User: The target is a serine aminopeptidase S33 from Euphyllophyta: MPSEAESSANSAPATPPPNFWGNMPEEEYYTSQGVRNTKSYFETPNGKLFTQSFLPLDGEIKGTVYMSHGYGSDTSWMFQKICMSFSTWGYAVFAADLLGHGRSDGIRCYMGDMEKVAATSLAFFKHVRCSEPYKDLPAFLFGESMGGLVTLLMYFQSEADTWTGLMFSAPLFVIPEDMKPSKAHLFAYGLLFGLADTWAAMPDNKMVGKAIKDPEKLKIIASNPQRYTGKPRVGTMRELLRKTQYVQENFGRVTIPVFTAHGTADGVRASPMVFLSEVLKKSLA

The starting minibinder is: MDKIYVFVRTRDGSIFLIVIKKDDETKRYRVKITNEDGDTKEFEVPENKGNFIFGLFLKIILSEV

Predicted starting complex, target first:
Amino acid sequence: MPSEAESSANSAPATPPPNFWGNMPEEEYYTSQGVRNTKSYFETPNGKLFTQSFLPLDGEIKGTVYMSHGYGSDTSWMFQKICMSFSTWGYAVFAADLLGHGRSDGIRCYMGDMEKVAATSLAFFKHVRCSEPYKDLPAFLFGESMGGLVTLLMYFQSEADTWTGLMFSAPLFVIPEDMKPSKAHLFAYGLLFGLADTWAAMPDNKMVGKAIKDPEKLKIIASNPQRYTGKPRVGTMRELLRKTQYVQENFGRVTIPVFTAHGTADGVRASPMVFLSEVLKKSLA
Amino acid sequence: MDKIYVFVRTRDGSIFLIVIKKDDETKRYRVKITNEDGDTKEFEVPENKGNFIFGLFLKIILSEV
């Protein structure tokens, strides 16, 4: 058995731990953070979603937060840190691996129908939102990077007064020109769209390394076995181009409080912050 | 040093710009909040409160609900 030596070496103390908190038992880790974590699956017509909840161990629940992660990521690992922060502030936090991500069903990182991805997570979030413990509490949506785009689509798919506010961390509302496919690529893939939509053939520009410069955080991210490392799929890039334009044209429909944060170390996203601030000003009129 | 820009729109339509600088030498965040009239408030927080901006947003919005 060729894997026995590798298995033995991988269990050695010097190897990276299976989780960023080391070898501490999972339940003990969350309890040490003041949080009760529950992992489950939620059935939808579009597939089964892997879900997590992060609840304060004690105290009154002030409200609920519904979290969407970015492209190629999942609700585990580094994303958990912000989830647990909300929980320690007295919020019940709910997250789902997006369709095609992590432990959820779907074609790996295929987002050729982003409205469907949004609707699928939204089904879980509304199920929780309308349940007895939470139905009368303030409810917030949170989205990171591409998850911000998905989050805004969820808002547009929701009835008025469903959500109390929106939170965005470095949302991908505008695609930088250097990340867009060339006109030749768009033409070629447009001819093959119906036949090659799920094909993982789009150029990889290594955005994760540019957005996260801390070597220790990069090492943790690289250790996540659920992370997608393949090339972007044709349909995902097409949909990203279409939906970022759609959101830019429709942001005026947002009538609830908005929080959006963007770092200058995220240089490829600086233009979205300027654009978003102008749109937010106009929506006051 | 890196900056974080935060835009907040509240329920009454007020817009705030929050600029946060992390100083790696002092291990503190400098926070500057500016309203639409140009009035500013500045303060510092320790590095161990790096996610405080989301908590501040929630407190502001919940006080309006």

How does it sit?

Advisor: Its first strand pairs with the target's backbone from Val258 to Thr264, while its helix covers a hydrophobic patch including target Phe86, Trp89, Phe140, Met167 and Phe259. All structures and outcomes here are computed, not measured. Each variant changes the parent, the best binder design so far.

User: What about isoleucine 4 to valine, asparagine 51 to glycine, phenylalanine 54 to leucine and leucine 58 to threonine?

Advisor: Ile4 grazes target His262, Asn51 hydrogen-bonds to target Ser85, and Phe54 and Leu58 cover the patch. The variant is a poorer predicted binder, with no reliable placement. Smaller side chains probably leave the patch underfilled.

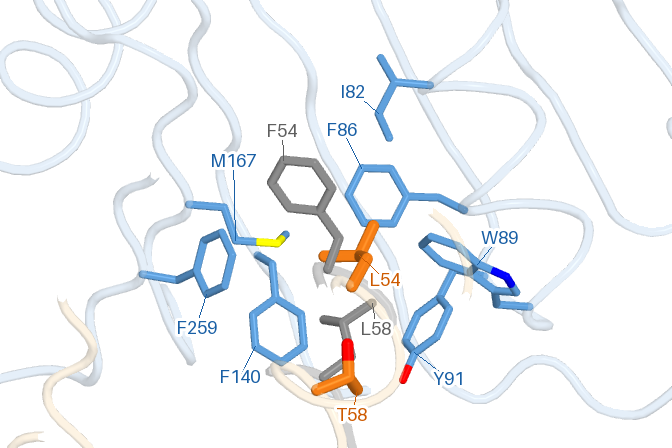
Phenylalanine 54 to leucine and leucine 58 to threonine, overlaid on the parent's pose near target Phe86 and Met167, with old side chains gray, new orange and target residues blue. Here and below, any dashes link polar atoms that lie close in one sampled model; a bond that most other predictions lack is treated as absent in the text.

User: Lysine 3 to isoleucine, phenylalanine 7 to tyrosine and asparagine 51 to phenylalanine?

Advisor: Lys3 and Phe7 bond to the target's backbone, and Asn51 touches its Ile82, Ser85 and Trp89. This predicted gain becomes the parent. The backbone bonds persist, Tyr7 meets target Leu276, and Phe51 lies against target Lys81, Ile82 and Trp89. A ring may suit that greasy surface, though no change is isolated.

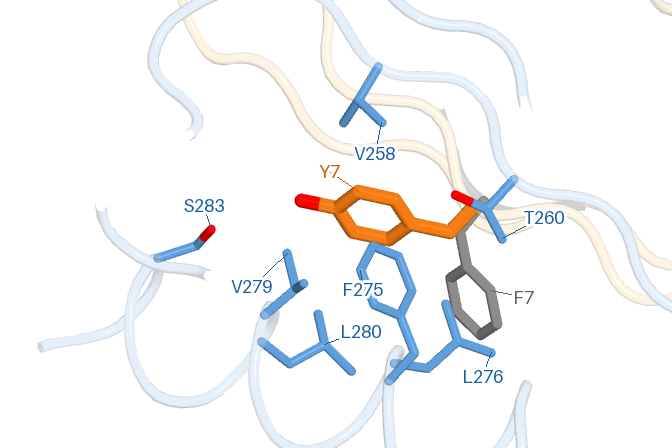
Phenylalanine 7 to tyrosine, near target Thr260 and Leu276.

User: Glycine 55 to arginine with isoleucine 61 to valine?

Advisor: Gly55 skims target Trp89, and Ile61 touches target Phe140 and Pro257. The pair is predicted to stabilize the complex and is kept. Val61 retains both partners. Arg55 rests on Trp89, perhaps offsetting repulsion from the target's nearby Lys62.

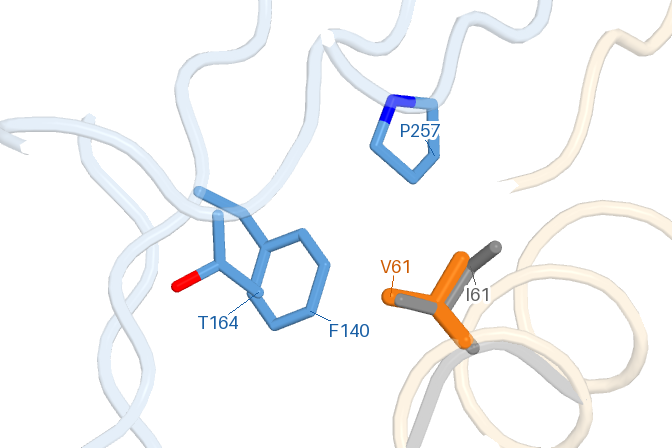
Isoleucine 61 to valine, beside target Phe140 and Pro257.

User: Tyrosine 7 to lysine, arginine 9 to lysine and phenylalanine 51 to tryptophan?

Advisor: Tyr7 and Arg9 pair with target Thr260 and Val258, and Phe51 touches target Trp89. The predicted loss is large. Trp51 keeps the same neighbors, but the binder shifts and backbone bonds vanish along its strand, suggesting the lysines anchor it poorly.

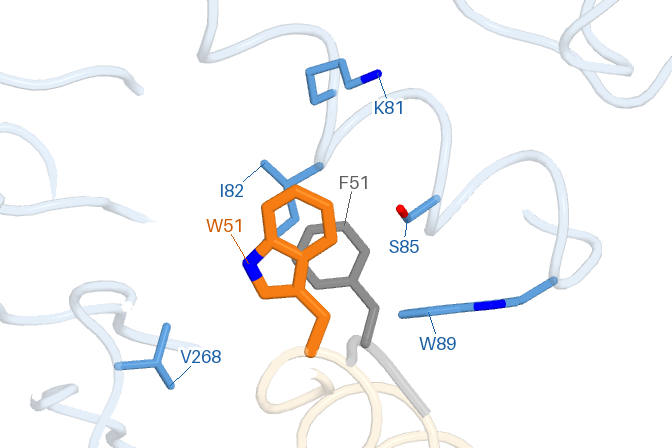
Phenylalanine 51 to tryptophan, near target Ile82 and Trp89.

User: Phenylalanine 57 to histidine and valine 61 to isoleucine?

Advisor: Phe57 covers target Met167 and Pro257 through Phe259, while Val61 meets target Phe140 and Pro257. This variant is far less likely to bind, by the model. His57 loses Pro257 and Val258. Since earlier parents tolerate Ile61, the smaller, more polar histidine is the likelier cause.

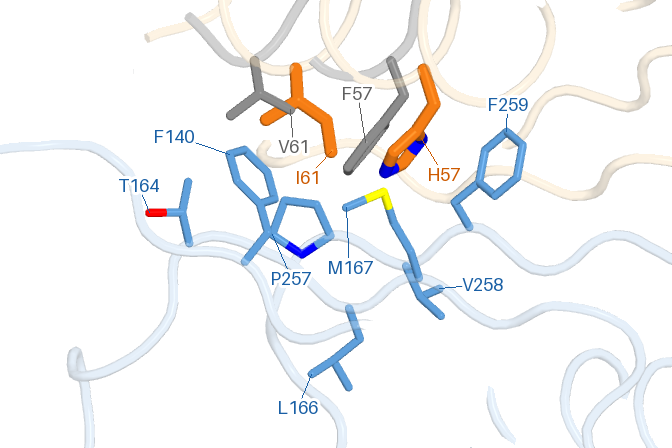
Phenylalanine 57 to histidine and valine 61 to isoleucine, near target Met167 and Pro257.

User: Arginine 11 to alanine, leucine 17 to isoleucine, phenylalanine 54 to arginine and leucine 58 to valine?

Advisor: Arg11 and Leu17 hardly reach the target, whereas Phe54 and Leu58 both touch its Phe86 and Met167. The result is a much poorer predicted binder, lacking a dependable pose. Burying arginine's charge in the patch is a plausible cause.

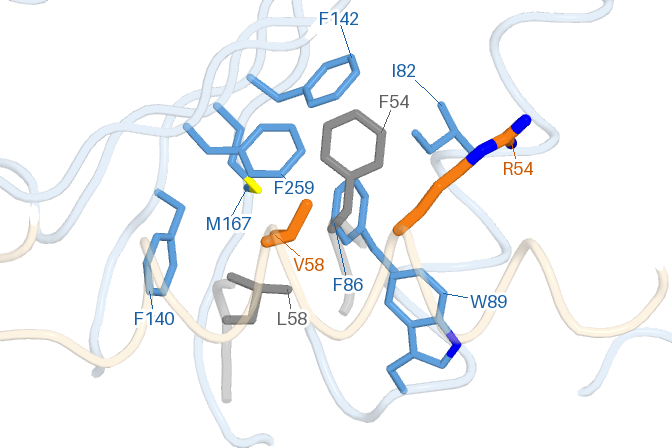
Phenylalanine 54 to arginine and leucine 58 to valine, overlaid on the parent's pose near target Phe86 and Phe142.

User: Aspartate 2 to glutamate?

Advisor: Asp2 brushes target Thr264 and Ala265. The prediction is essentially unchanged, so the parent stays. Glu2 leans on Ala265, probably too peripheral a contact to matter.

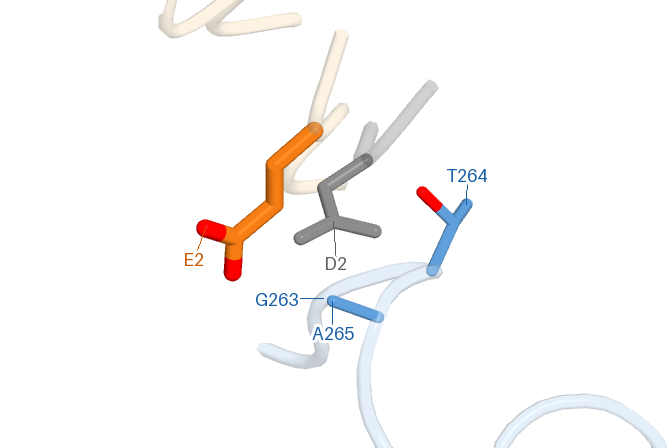
Aspartate 2 to glutamate, beside target Thr264 and Ala265.

User: Tyrosine 5 to phenylalanine?

Advisor: Tyr5 pairs with the backbone of target His262 and touches target Thr264 and Met273. The variant is about as likely to bind, by the model, and is not kept. Phe5 preserves those contacts and adds target Pro272, so the hydroxyl seems dispensable.

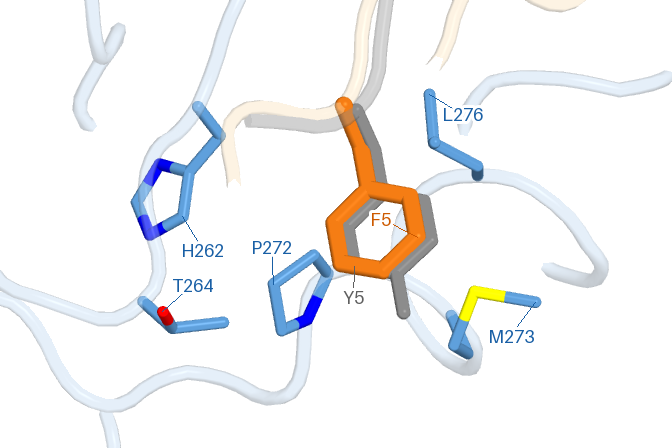
Tyrosine 5 to phenylalanine, near target His262, Pro272 and Met273.

User: Phenylalanine 54 to leucine with phenylalanine 57 to proline?

Advisor: Both rings press on target Met167 and Phe259. Replacing them is predicted to destabilize the complex greatly, and no convincing pose emerges. Aromatic coverage shrinks, and proline probably disrupts the helix.

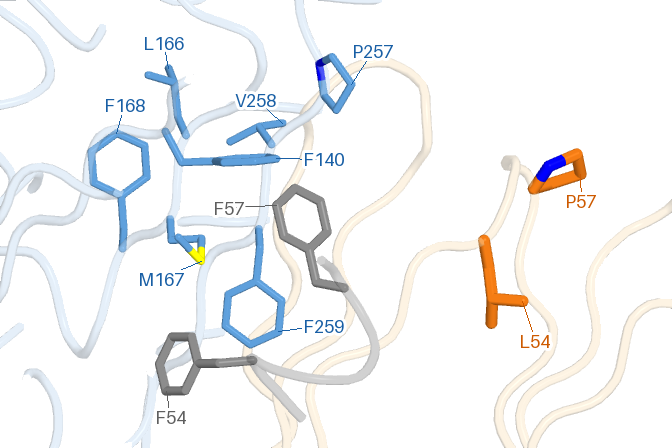
Phenylalanine 54 to leucine and phenylalanine 57 to proline, overlaid on the parent's pose near target Met167 and Phe259.

User: Valine 6 to leucine and glutamate 64 to tyrosine?

Advisor: Val6 sits against target Phe259 and Ala261, and Glu64 grazes target Pro257. This is a large predicted loss, with the binder's position left uncertain. Leucine may crowd the paired strands, though the tyrosine could also be responsible.

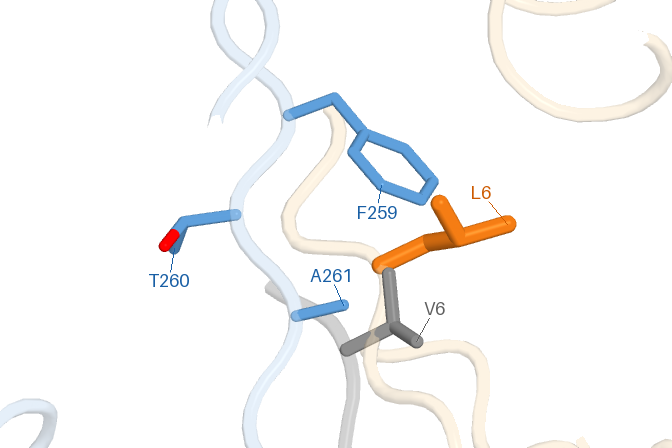
Valine 6 to leucine, overlaid on the parent's pose near target Phe259 and Ala261.

User: Arginine 55 to isoleucine?

Advisor: Arg55 lies on target Trp89, near target Lys62. The change makes a far poorer predicted binder. Ile55 touches target Phe86 and Trp89, but the binder's Phe54 loses target Ile82 and Phe86. The branched side chain may nudge the helix off its seat.

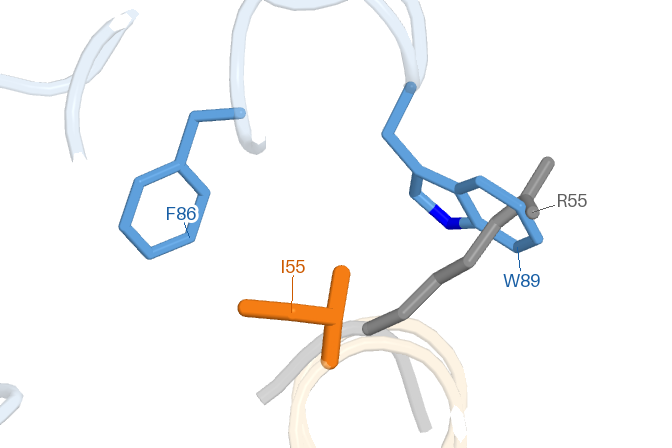
Arginine 55 to isoleucine, beside target Phe86 and Trp89.

User: Valine 8 to isoleucine?

Advisor: Val8 touches target Phe259. The variant is more likely to bind, by the model, and becomes the parent. Ile8 has the same partner; its extra carbon may fill the space better while keeping the branching that strands favor.

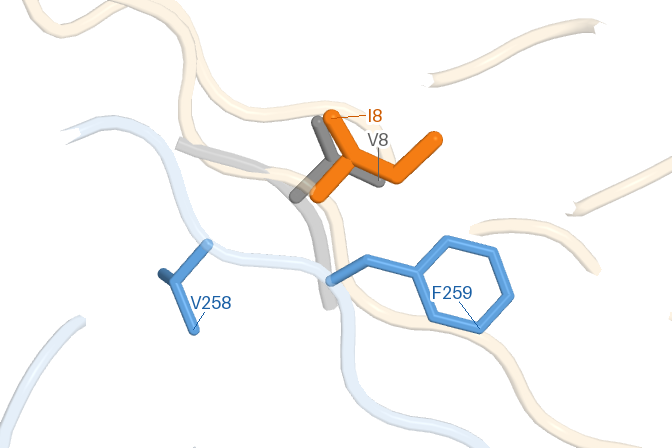
Valine 8 to isoleucine, beside target Val258 and Phe259.

User: Methionine 1 to glycine, aspartate 2 to glutamate, arginine 30 to histidine and isoleucine 53 to threonine?

Advisor: Met1 skims target Thr264, Asp2 meets target Ala265, Arg30 has no lasting contact, and Ile53 touches target Phe259. Together they give a predicted gain and are carried forward. Glu2 and Thr53 keep those partners, while Gly1 and His30 hold none. The contacts don't explain the improvement.

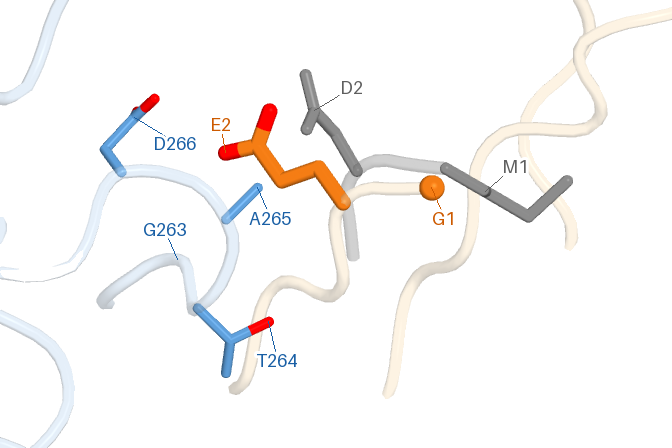
Methionine 1 to glycine and aspartate 2 to glutamate, near target Thr264 and Ala265.

User: Isoleucine 8 to glutamate and arginine 9 to phenylalanine?

Advisor: Ile8 rests on target Phe259, and Arg9 hydrogen-bonds to the backbone of target Val254, Ile256 and Val258. The pair is predicted to destabilize the complex severely. Glu8 leaves Phe259, Phe9 moves onto target Pro257 and Leu280, and the binder's Ile3 loses its backbone bonds. Charge at a hydrophobic site and the missing arginine bonds probably unseat the strand.

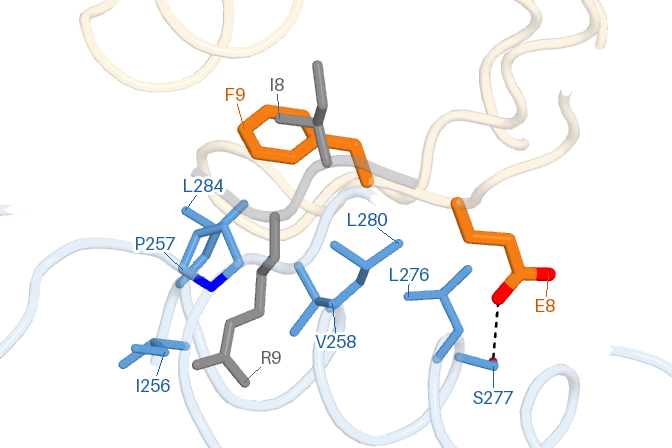
Isoleucine 8 to glutamate and arginine 9 to phenylalanine, near target Ile256, Pro257 and Leu280.

User: Threonine 10 to glutamate and arginine 55 to aspartate?

Advisor: Thr10 brushes target Pro257, and Arg55 lies on target Trp89. The variant is much less likely to bind, by the model, and has no trustworthy pose. A short acid probably suits the tryptophan's face poorly, though Glu10 may contribute.

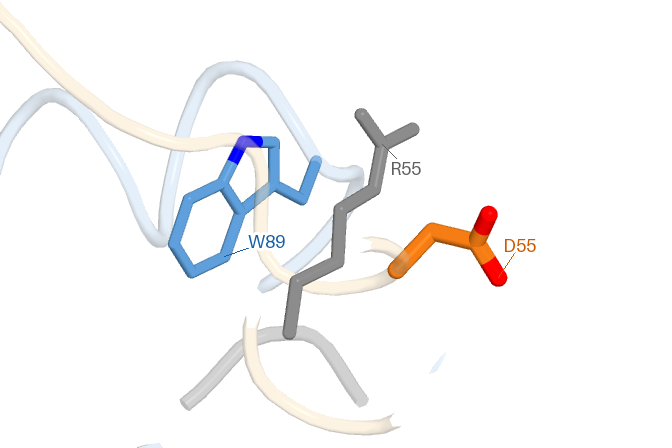
Arginine 55 to aspartate, overlaid on the parent's pose beside target Trp89.

User: Which design is best overall?

Advisor: The parent carrying Gly1, Glu2, Ile3, Tyr7, Ile8, His30, Phe51, Thr53, Arg55 and Val61 is a far better predicted binder than the start, with a confidently modelled interface: GEIIYVYIRTRDGSIFLIVIKKDDETKRYHVKITNEDGDTKEFEVPENKGFFTFRLFLKIVLSEV

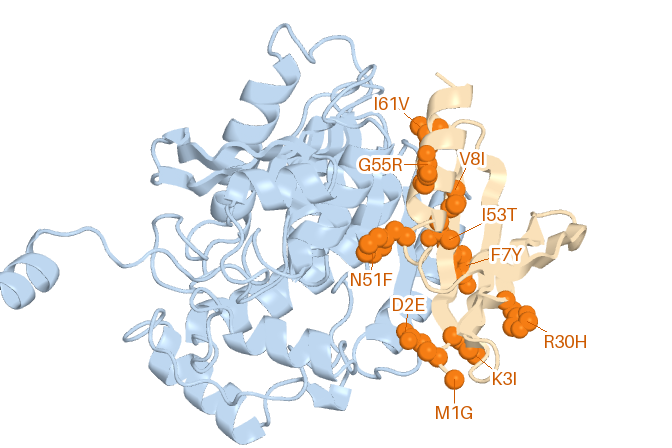
The final complex, with the target pale blue, the binder pale orange and changed side chains as orange spheres.

User: What does this target want from a binder?

Advisor: The predictions favor a strand paired through binder positions 3, 5, 7 and 9, with rings at 5 and 7 and Arg9 bonding to the target's backbone. Binder Val6 and Ile8 supply branched hydrophobic side chains against target Phe259.

On the helix, they favor Phe54, Phe57 and Leu58 filling the hydrophobic patch, with Val61 and Leu62 at its edge and Phe51 and Arg55 against target Trp89.

They disfavor isoleucine at binder position 55. From combined changes, and so less certainly, they also argue against shrinking or charging the residues in the patch, putting proline in the helix, enlarging Val6, placing an acid at 8 or 55, or replacing Arg9.